Target, a CopG family transcriptional regulator (possibly one domain of it): MNRKIGIVGIIVAERNKNAPLVNQILSEHAEIILARMGIPQKETDTGFISLFVEGNTDRIGSLTGKLGMIKGVTVKSLLISEKEKK

Starting binder, a nanobody numbered sequentially along its chain: QVQLQESGGGLVQAGGSLRLSCAASGSVGSIYQTDWDRQAPGKQRELVATIYDDGSTFYADSVKGRFTISRDNAKNTVYLQMNSLKPEDTAVYYCNAWMEVSGGFYFQYWGQGTQVTVSS

Computed backbone of the complex, before any changes:
């Protein structure tokens, strides 16, 4: 099993419209999210979220893939592979 | 150090009501957003309701019209009033809050959860 650790950055445009969708996806992936940080930019209706993640490739891919399918949401990740113990 | 503590869970008959509380304690900063999530046995955790610092709210379709989220800023407490409860509402309910730590930067903190069981 290939485990990864890293950071996922999320920019949420049209935050009033898109935040519920983003929040739902984050809740569904809570087991791989170690920490969530954010900066709301209410004047531009935009949100920035940073996640520290740790989990298998399939679960992190599910998180980033579902977020990226939302129109107006941009997601980028920086991930490092962890070696699994035998 | 910040702690969130849920309370108010328990066993209730279908059609009944419960009020959950999520109290923040410790070095409590400004709270931007508070969510209630739930997780039923064998299912993924799901978002139930959200309240923002401007008072706006969001509800999952499955609870609209039955659940109400509200806040008492003086007590640093958020409530979830759950009416017309159904067996499908049986779950552990978790609160989480986005709380300012420095310079407009927010971290998300979670509680330990409170069990709600709705018998048919």
């Amino acid at each position: 099993m290939n485990r990864k650790i890293g950071i996922v950055g999320i920019i949420v445009a049209e935050r009033n419209k898109n935040a519920p969708l983003v929040n739902q996806i984050l809740s569904e992936h809570a087991e791989i999210i170690l920490a969530r940080m954010g900066i709301p930019q209410k004047e531009t209706d935009t949100g920035f979220i940073s996640l520290f993640v740790e989990g298998n490739t399939d679960r992190i891919g599910s998180l980033t893939g579902k977020l990226g399918m939302i129109k107006g949401v941009t997601v980028k990740s920086l991930l490092i592979s962890e070696k699994e113990k035998k | 150090q910040v702690q969130l503590q849920e309370s108010g869970g328990g066993l209730v008959q279908a059609g009944g009501s419960l009020r959950l509380s999520c109290a923040a304690s410790g070095s409590v900063g400004s709270i931007y957003q508070t969510d209630w999530d739930r997780q039923a046995p064998g299912k993924q955790r799901e978002l139930v309701a959200t309240i923002y610092d401007d008072g706006s709210t969001f509800y999952a379709d499955s609870v609209k019209g039955r659940f109400t989220i509200s806040r008492d800023n003086a007590k640093n407490t958020v409530y979830l009033q759950m009416n017309s409860l159904k067996p499908e509402d049986t779950a552990v309910y978790y609160c989480n809050a986005w709380m300012e730590v420095s310079g407009g930067f927010y971290f998300q903190y979670w509680g330990q959860g409170t069990q709600v069981t709705v018998s048919s």

The site combined a helical surface with a neighbouring strand. All structures and binding effects described here were computed, and none was measured. The binder's CDR3 lay along the strand, where Y106 and Q108 formed backbone hydrogen bonds with target G38 and R36, while W98, F105 and F107 gathered around target M37. Binder Y32 and D53 met the end of this stretch, at target P40 and K42. On the helical side, binder F58 and L47 rested against target P20, N23 and Q24, and binder D37 hydrogen-bonded to target S27.

The first candidate, F107W in CDR3, ranked level with the starting design. Phenylalanine had rested on target M37, and the larger indole reached A35 as well. Binder Q44 picked up contacts with target E28, while Y32 lost its packing on target K42. There appeared to be room for a bigger ring but no net reward, and the starting design remained the running best.

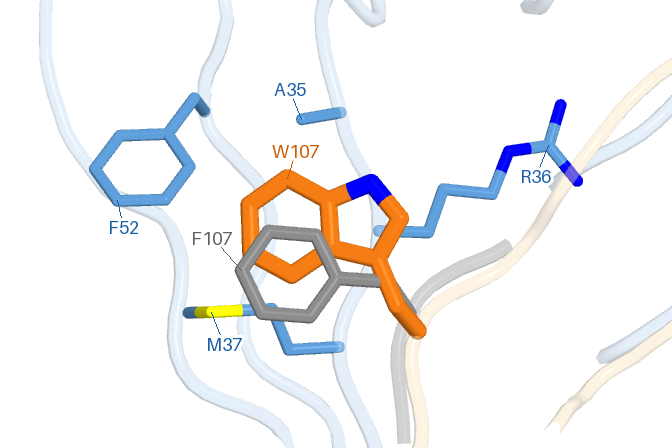
F107W beside target A35, R36 and M37, with the old side chain in gray, the new one in orange and target residues in blue. Only one of the repeated predictions is pictured each time, with dashes for its possible hydrogen bonds; the text follows the consensus of the predictions, so the two can differ.

T50V, in CDR2, underperformed in silico. Threonine had only grazed target N23, yet with valine no reliable binding pose emerged. The two residues are similar in size, so the hydroxyl may have mattered, although the contacts did not show how.

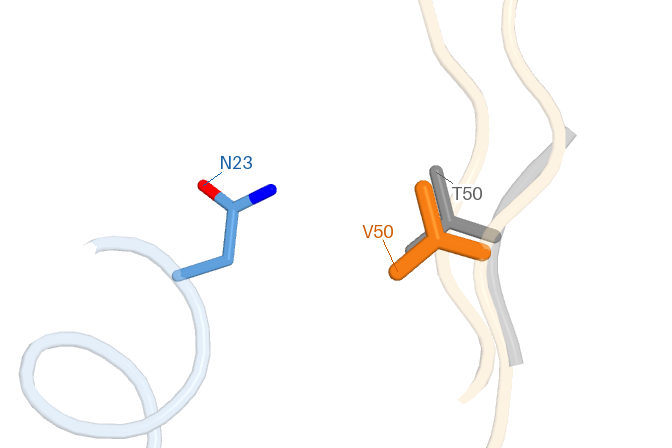
T50V near target N23.

With F105L, in CDR3, the modelled interface improved. Leucine covered the same target residues as phenylalanine, M37 and I39, while binder Y32 and R45 lost their packing on target K42 and A30. The gain therefore did not come from added contacts; a branched aliphatic chain may simply have fitted this hydrophobic patch better than a flat ring. The candidate became the running best.

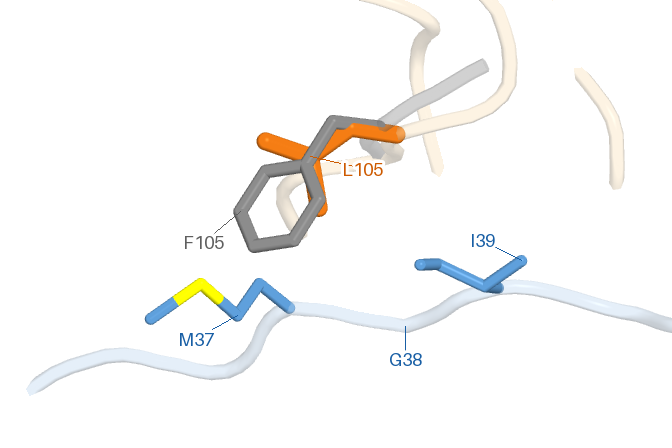
F105L with target M37, G38 and I39.

Y32D, in CDR1, ranked lower than that design. Aspartate formed a salt bridge with target R15 but gave up the tyrosine's packing on P40, and binder L105 lost contact with target I39. An ion pair that is probably exposed to water seemed a poor exchange for a ring lying against proline.

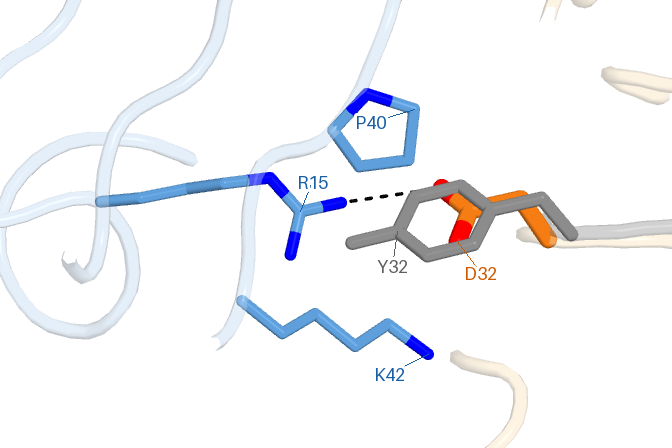
Y32D with target R15, P40 and K42.

F107W, now made alongside L105, left the prediction essentially unchanged. Tryptophan again added target A35 to the M37 contact, and binder F58 gained packing on target Q24. A wider footprint brought no evident advantage, so F107 stayed.

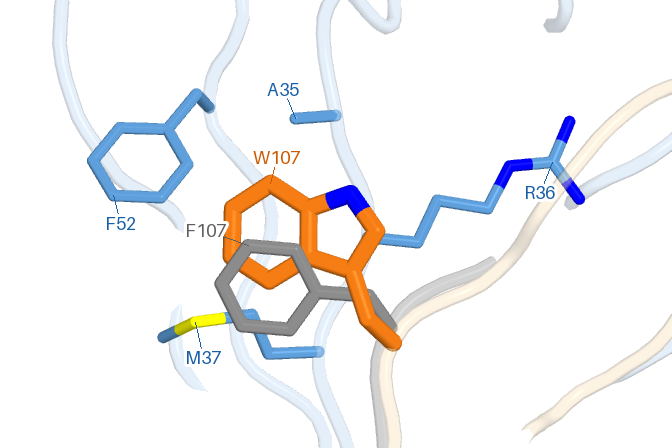
F107W next to target A35, R36 and M37.

The candidate carrying Y32Q came out far behind in the prediction. The ring that had covered target P40 was gone, and the complex could no longer be placed with confidence. Together with the aspartate result, this suggested that a polar side chain could not stand in for the aromatic surface.

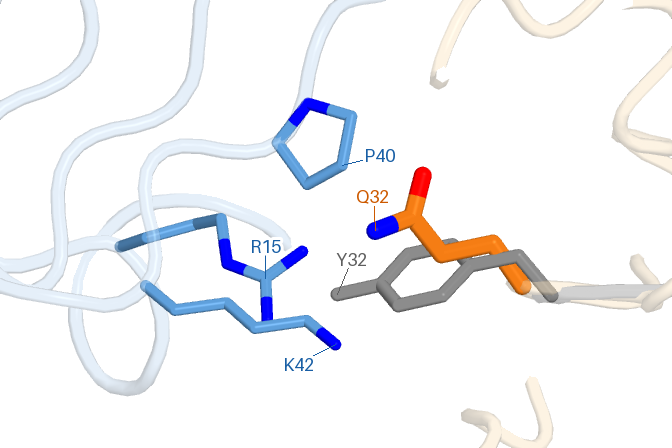
Y32Q near target R15, P40 and K42.

L105N was expected to reduce affinity sharply. Leucine had sat on target M37 and I39, whereas asparagine yielded no dependable pose. Its amide is about the same size but needs hydrogen-bond partners, which those two hydrocarbon-rich side chains were unlikely to supply.

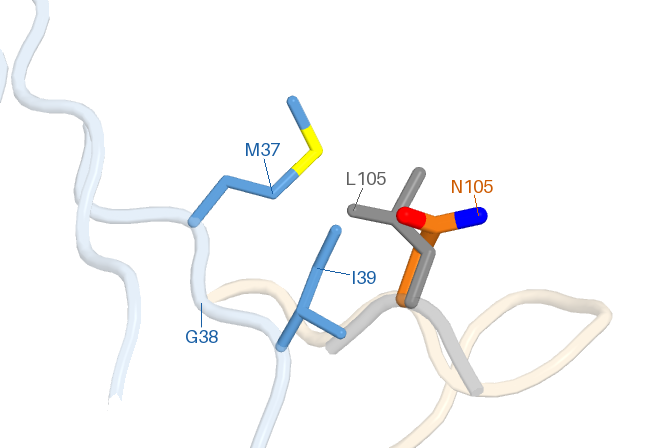
L105N by target M37, G38 and I39.

T50H ranked far lower than the running best. As with valine, the faint contact with target N23 gave way to an unresolved binding mode. Histidine is polar but bulky, so the two results together hinted that the position needed to be both small and polar, perhaps to support the nanobody's own structure.

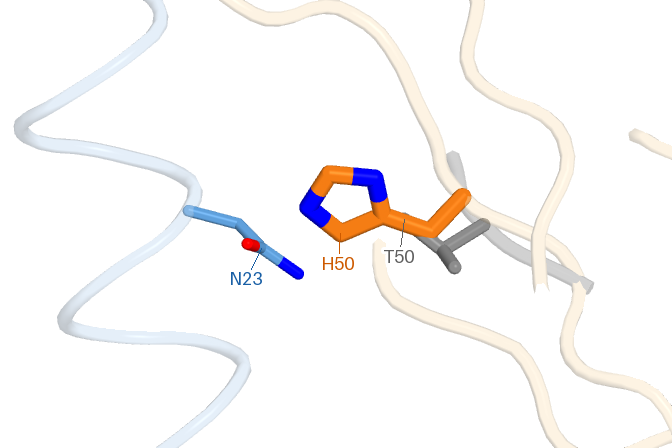
T50H in the vicinity of target N23.

Under the double substitution G104L+L105W, the modelled interface deteriorated badly. Glycine had brushed target G38, I39 and P40, and leucine had packed on M37 and I39, but the enlarged pair produced no credible complex. Crowding against the strand or loss of a glycine-dependent loop shape could account for this, and neither substitution could be blamed individually.

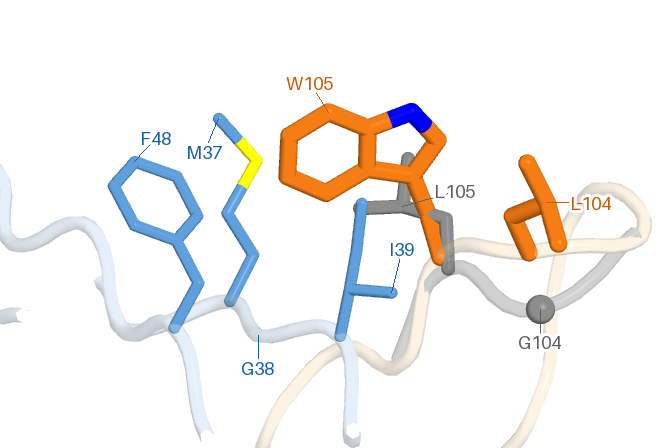
G104L+L105W with target M37, G38, I39 and F48.

Y32F+T34E, both in CDR1, outperformed the running best in silico. Where tyrosine had packed on target P40, phenylalanine also lay against R15 and K42, plausibly using the aliphatic parts of those long side chains. Binder position 34 made no stable contact with the target as either threonine or glutamate. The visible change was at position 32, but the credit could not be divided, and both substitutions were carried forward.

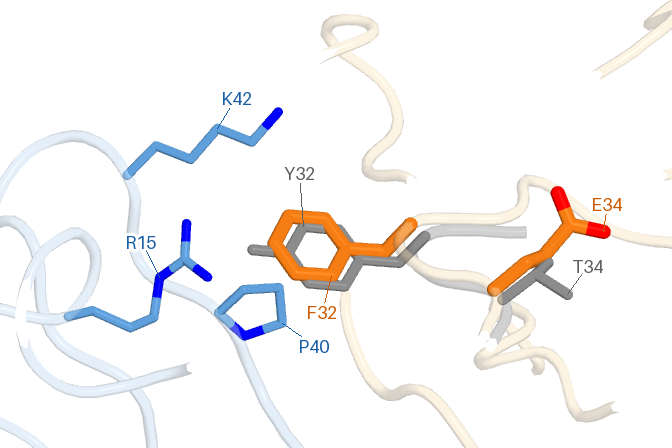
Y32F+T34E with target R15, P40 and K42.

Y52Q, in CDR2, came out behind in the prediction. The tyrosine had hydrogen-bonded to target N23, whereas glutamine merely skimmed R15, and binder F32 lost its packing on target K42. Glutamine can form hydrogen bonds too, but it probably lacked the reach and rigidity to make this one.

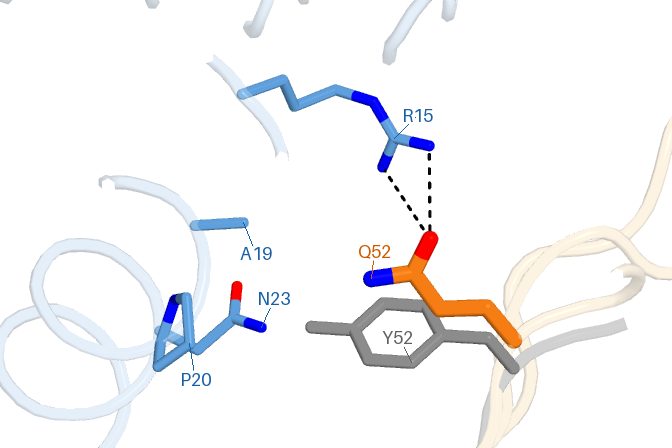
Y52Q among target R15, A19, P20 and N23.

F107E underperformed by a wide margin in silico. The phenyl ring had packed on target M37, and with glutamate the binder found no convincing pose, despite the nearby positive charge of target R36. Since tryptophan had been tolerated, the position appeared to require a hydrophobic surface more than an exact size.

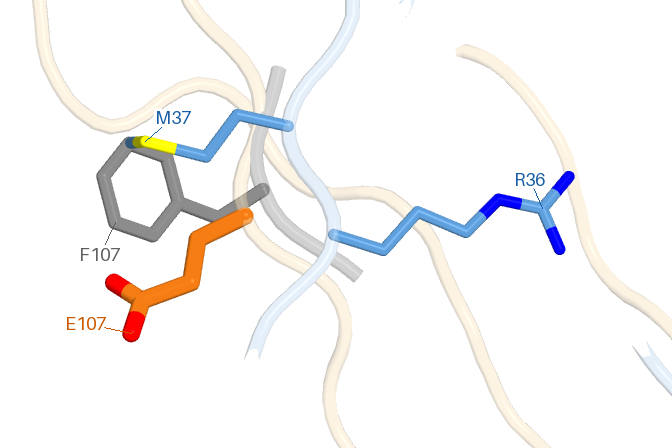
F107E near target R36 and M37.

Y106F, in CDR3, came out about even with the running best. The backbone hydrogen bond to target G38 and the ring's packing on P40 both survived, so the hydroxyl seemed dispensable. Binder F32 lost its contact with target K42 at no apparent cost. Tyrosine was retained.

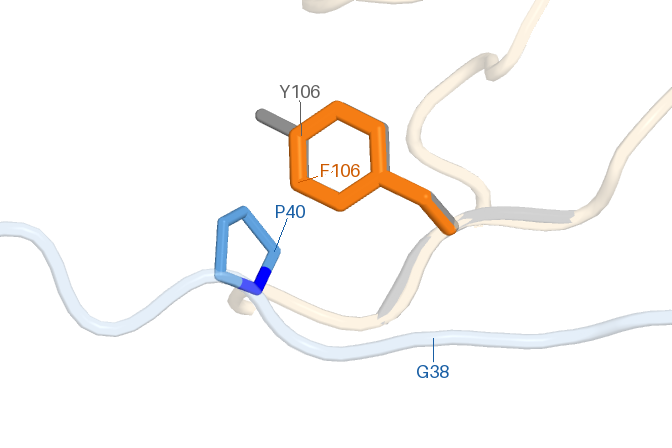
Y106F with target G38 and P40.

For D53E, in CDR2, predicted affinity fell steeply. Aspartate had formed a salt bridge with target K42, but glutamate hardly reached that lysine in any useful way, and binder F32 again lost its packing there. The charge was unchanged, which pointed to geometry: one extra methylene probably put the carboxylate out of position.

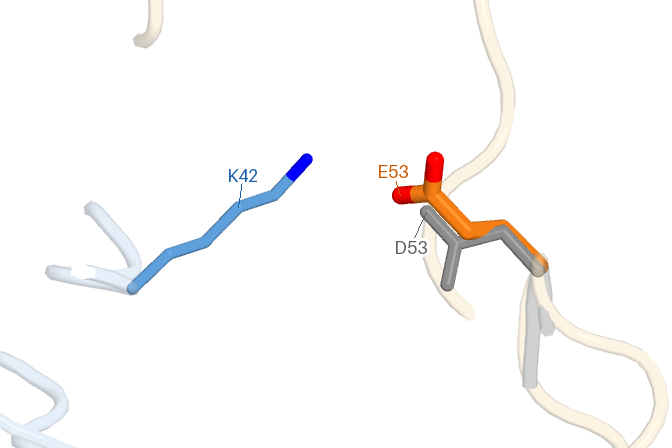
D53E beside target K42.

Q108Y, in CDR3, was expected to enhance affinity greatly. Tyrosine kept the backbone hydrogen bond and the packing with target R36, giving up only the glutamine's additional hydrogen bond. An aromatic face suits arginine, which can stack on it through a cation–π interaction, and this may explain the gain. The surroundings also shifted: binder R45, L105 and W110 gained target A30, G38 and I33 respectively, while W98 lost target R36 and M37, and L105 lost M37. This candidate became the running best.

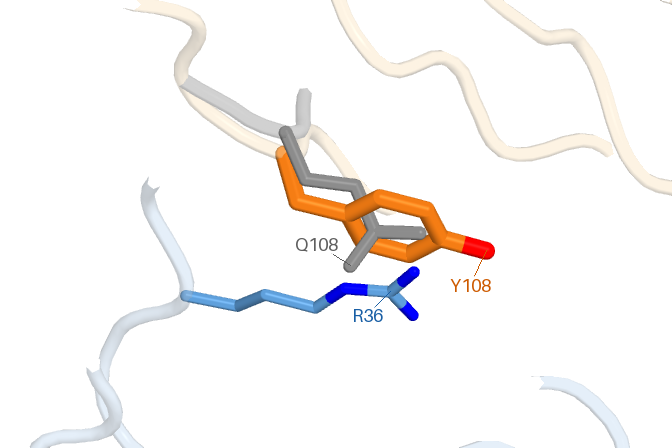
Q108Y against target R36.

W98M, in CDR3, ranked higher than the running best. Tryptophan had by then packed on target G38 and I49, and methionine kept only G38, while binder L105 moved from target G38 to I39. A slimmer, flexible side chain may have let the loop settle more comfortably against the strand, though the contacts alone did not establish this. The substitution was kept.

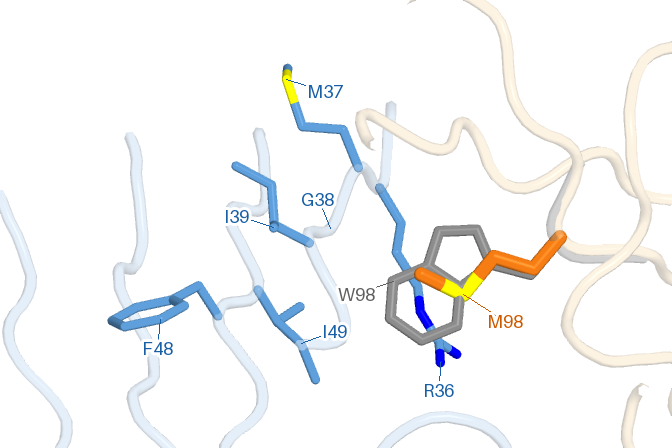
W98M with target R36, M37, G38, I39 and I49.

The best design overall carried Y32F+T34E+W98M+F105L+Q108Y. It ranked far higher than the starting nanobody, and its interface was predicted with confidence.

Final binder: QVQLQESGGGLVQAGGSLRLSCAASGSVGSIFQEDWDRQAPGKQRELVATIYDDGSTFYADSVKGRFTISRDNAKNTVYLQMNSLKPEDTAVYYCNAMMEVSGGLYFYYWGQGTQVTVSS

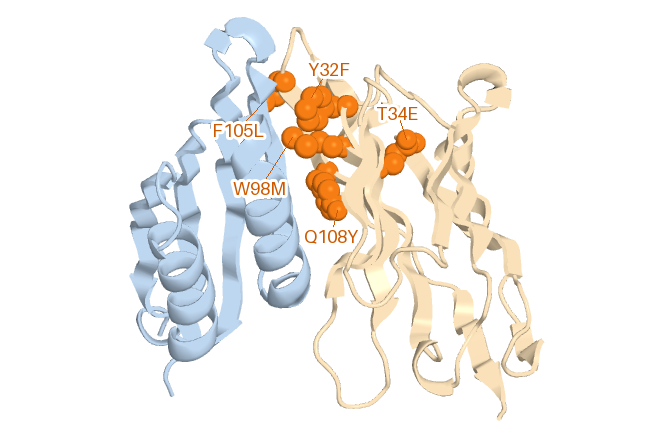
The final complex, with the target in pale blue, the binder in pale orange and the side chains that differ from the start as orange spheres.

For this target, the predictions favored a CDR3 held to the strand by backbone hydrogen bonds from positions 106 and 108 to target G38 and R36, with largely hydrophobic side chains around them. They favored tyrosine at 108 against target R36, an aromatic ring at 107 on M37, leucine at 105 on M37 and I39, and methionine over tryptophan at 98. Target P40 was best served by rings at binder 32 and 106, with phenylalanine at 32 tested only together with E34. The preferred polar partners were specific: aspartate at 53 for target K42, tyrosine at 52 for target N23, and threonine left in place at 50. Binder D37, L47 and F58 held the helical side in both the starting and final models, but were never varied.

The predictions argued against polar or charged replacements at 32, 105 and 107, against enlarging 104 and 105 together, and against seemingly conservative swaps at 50 and 53. They rewarded a well-matched side chain more consistently than an additional contact.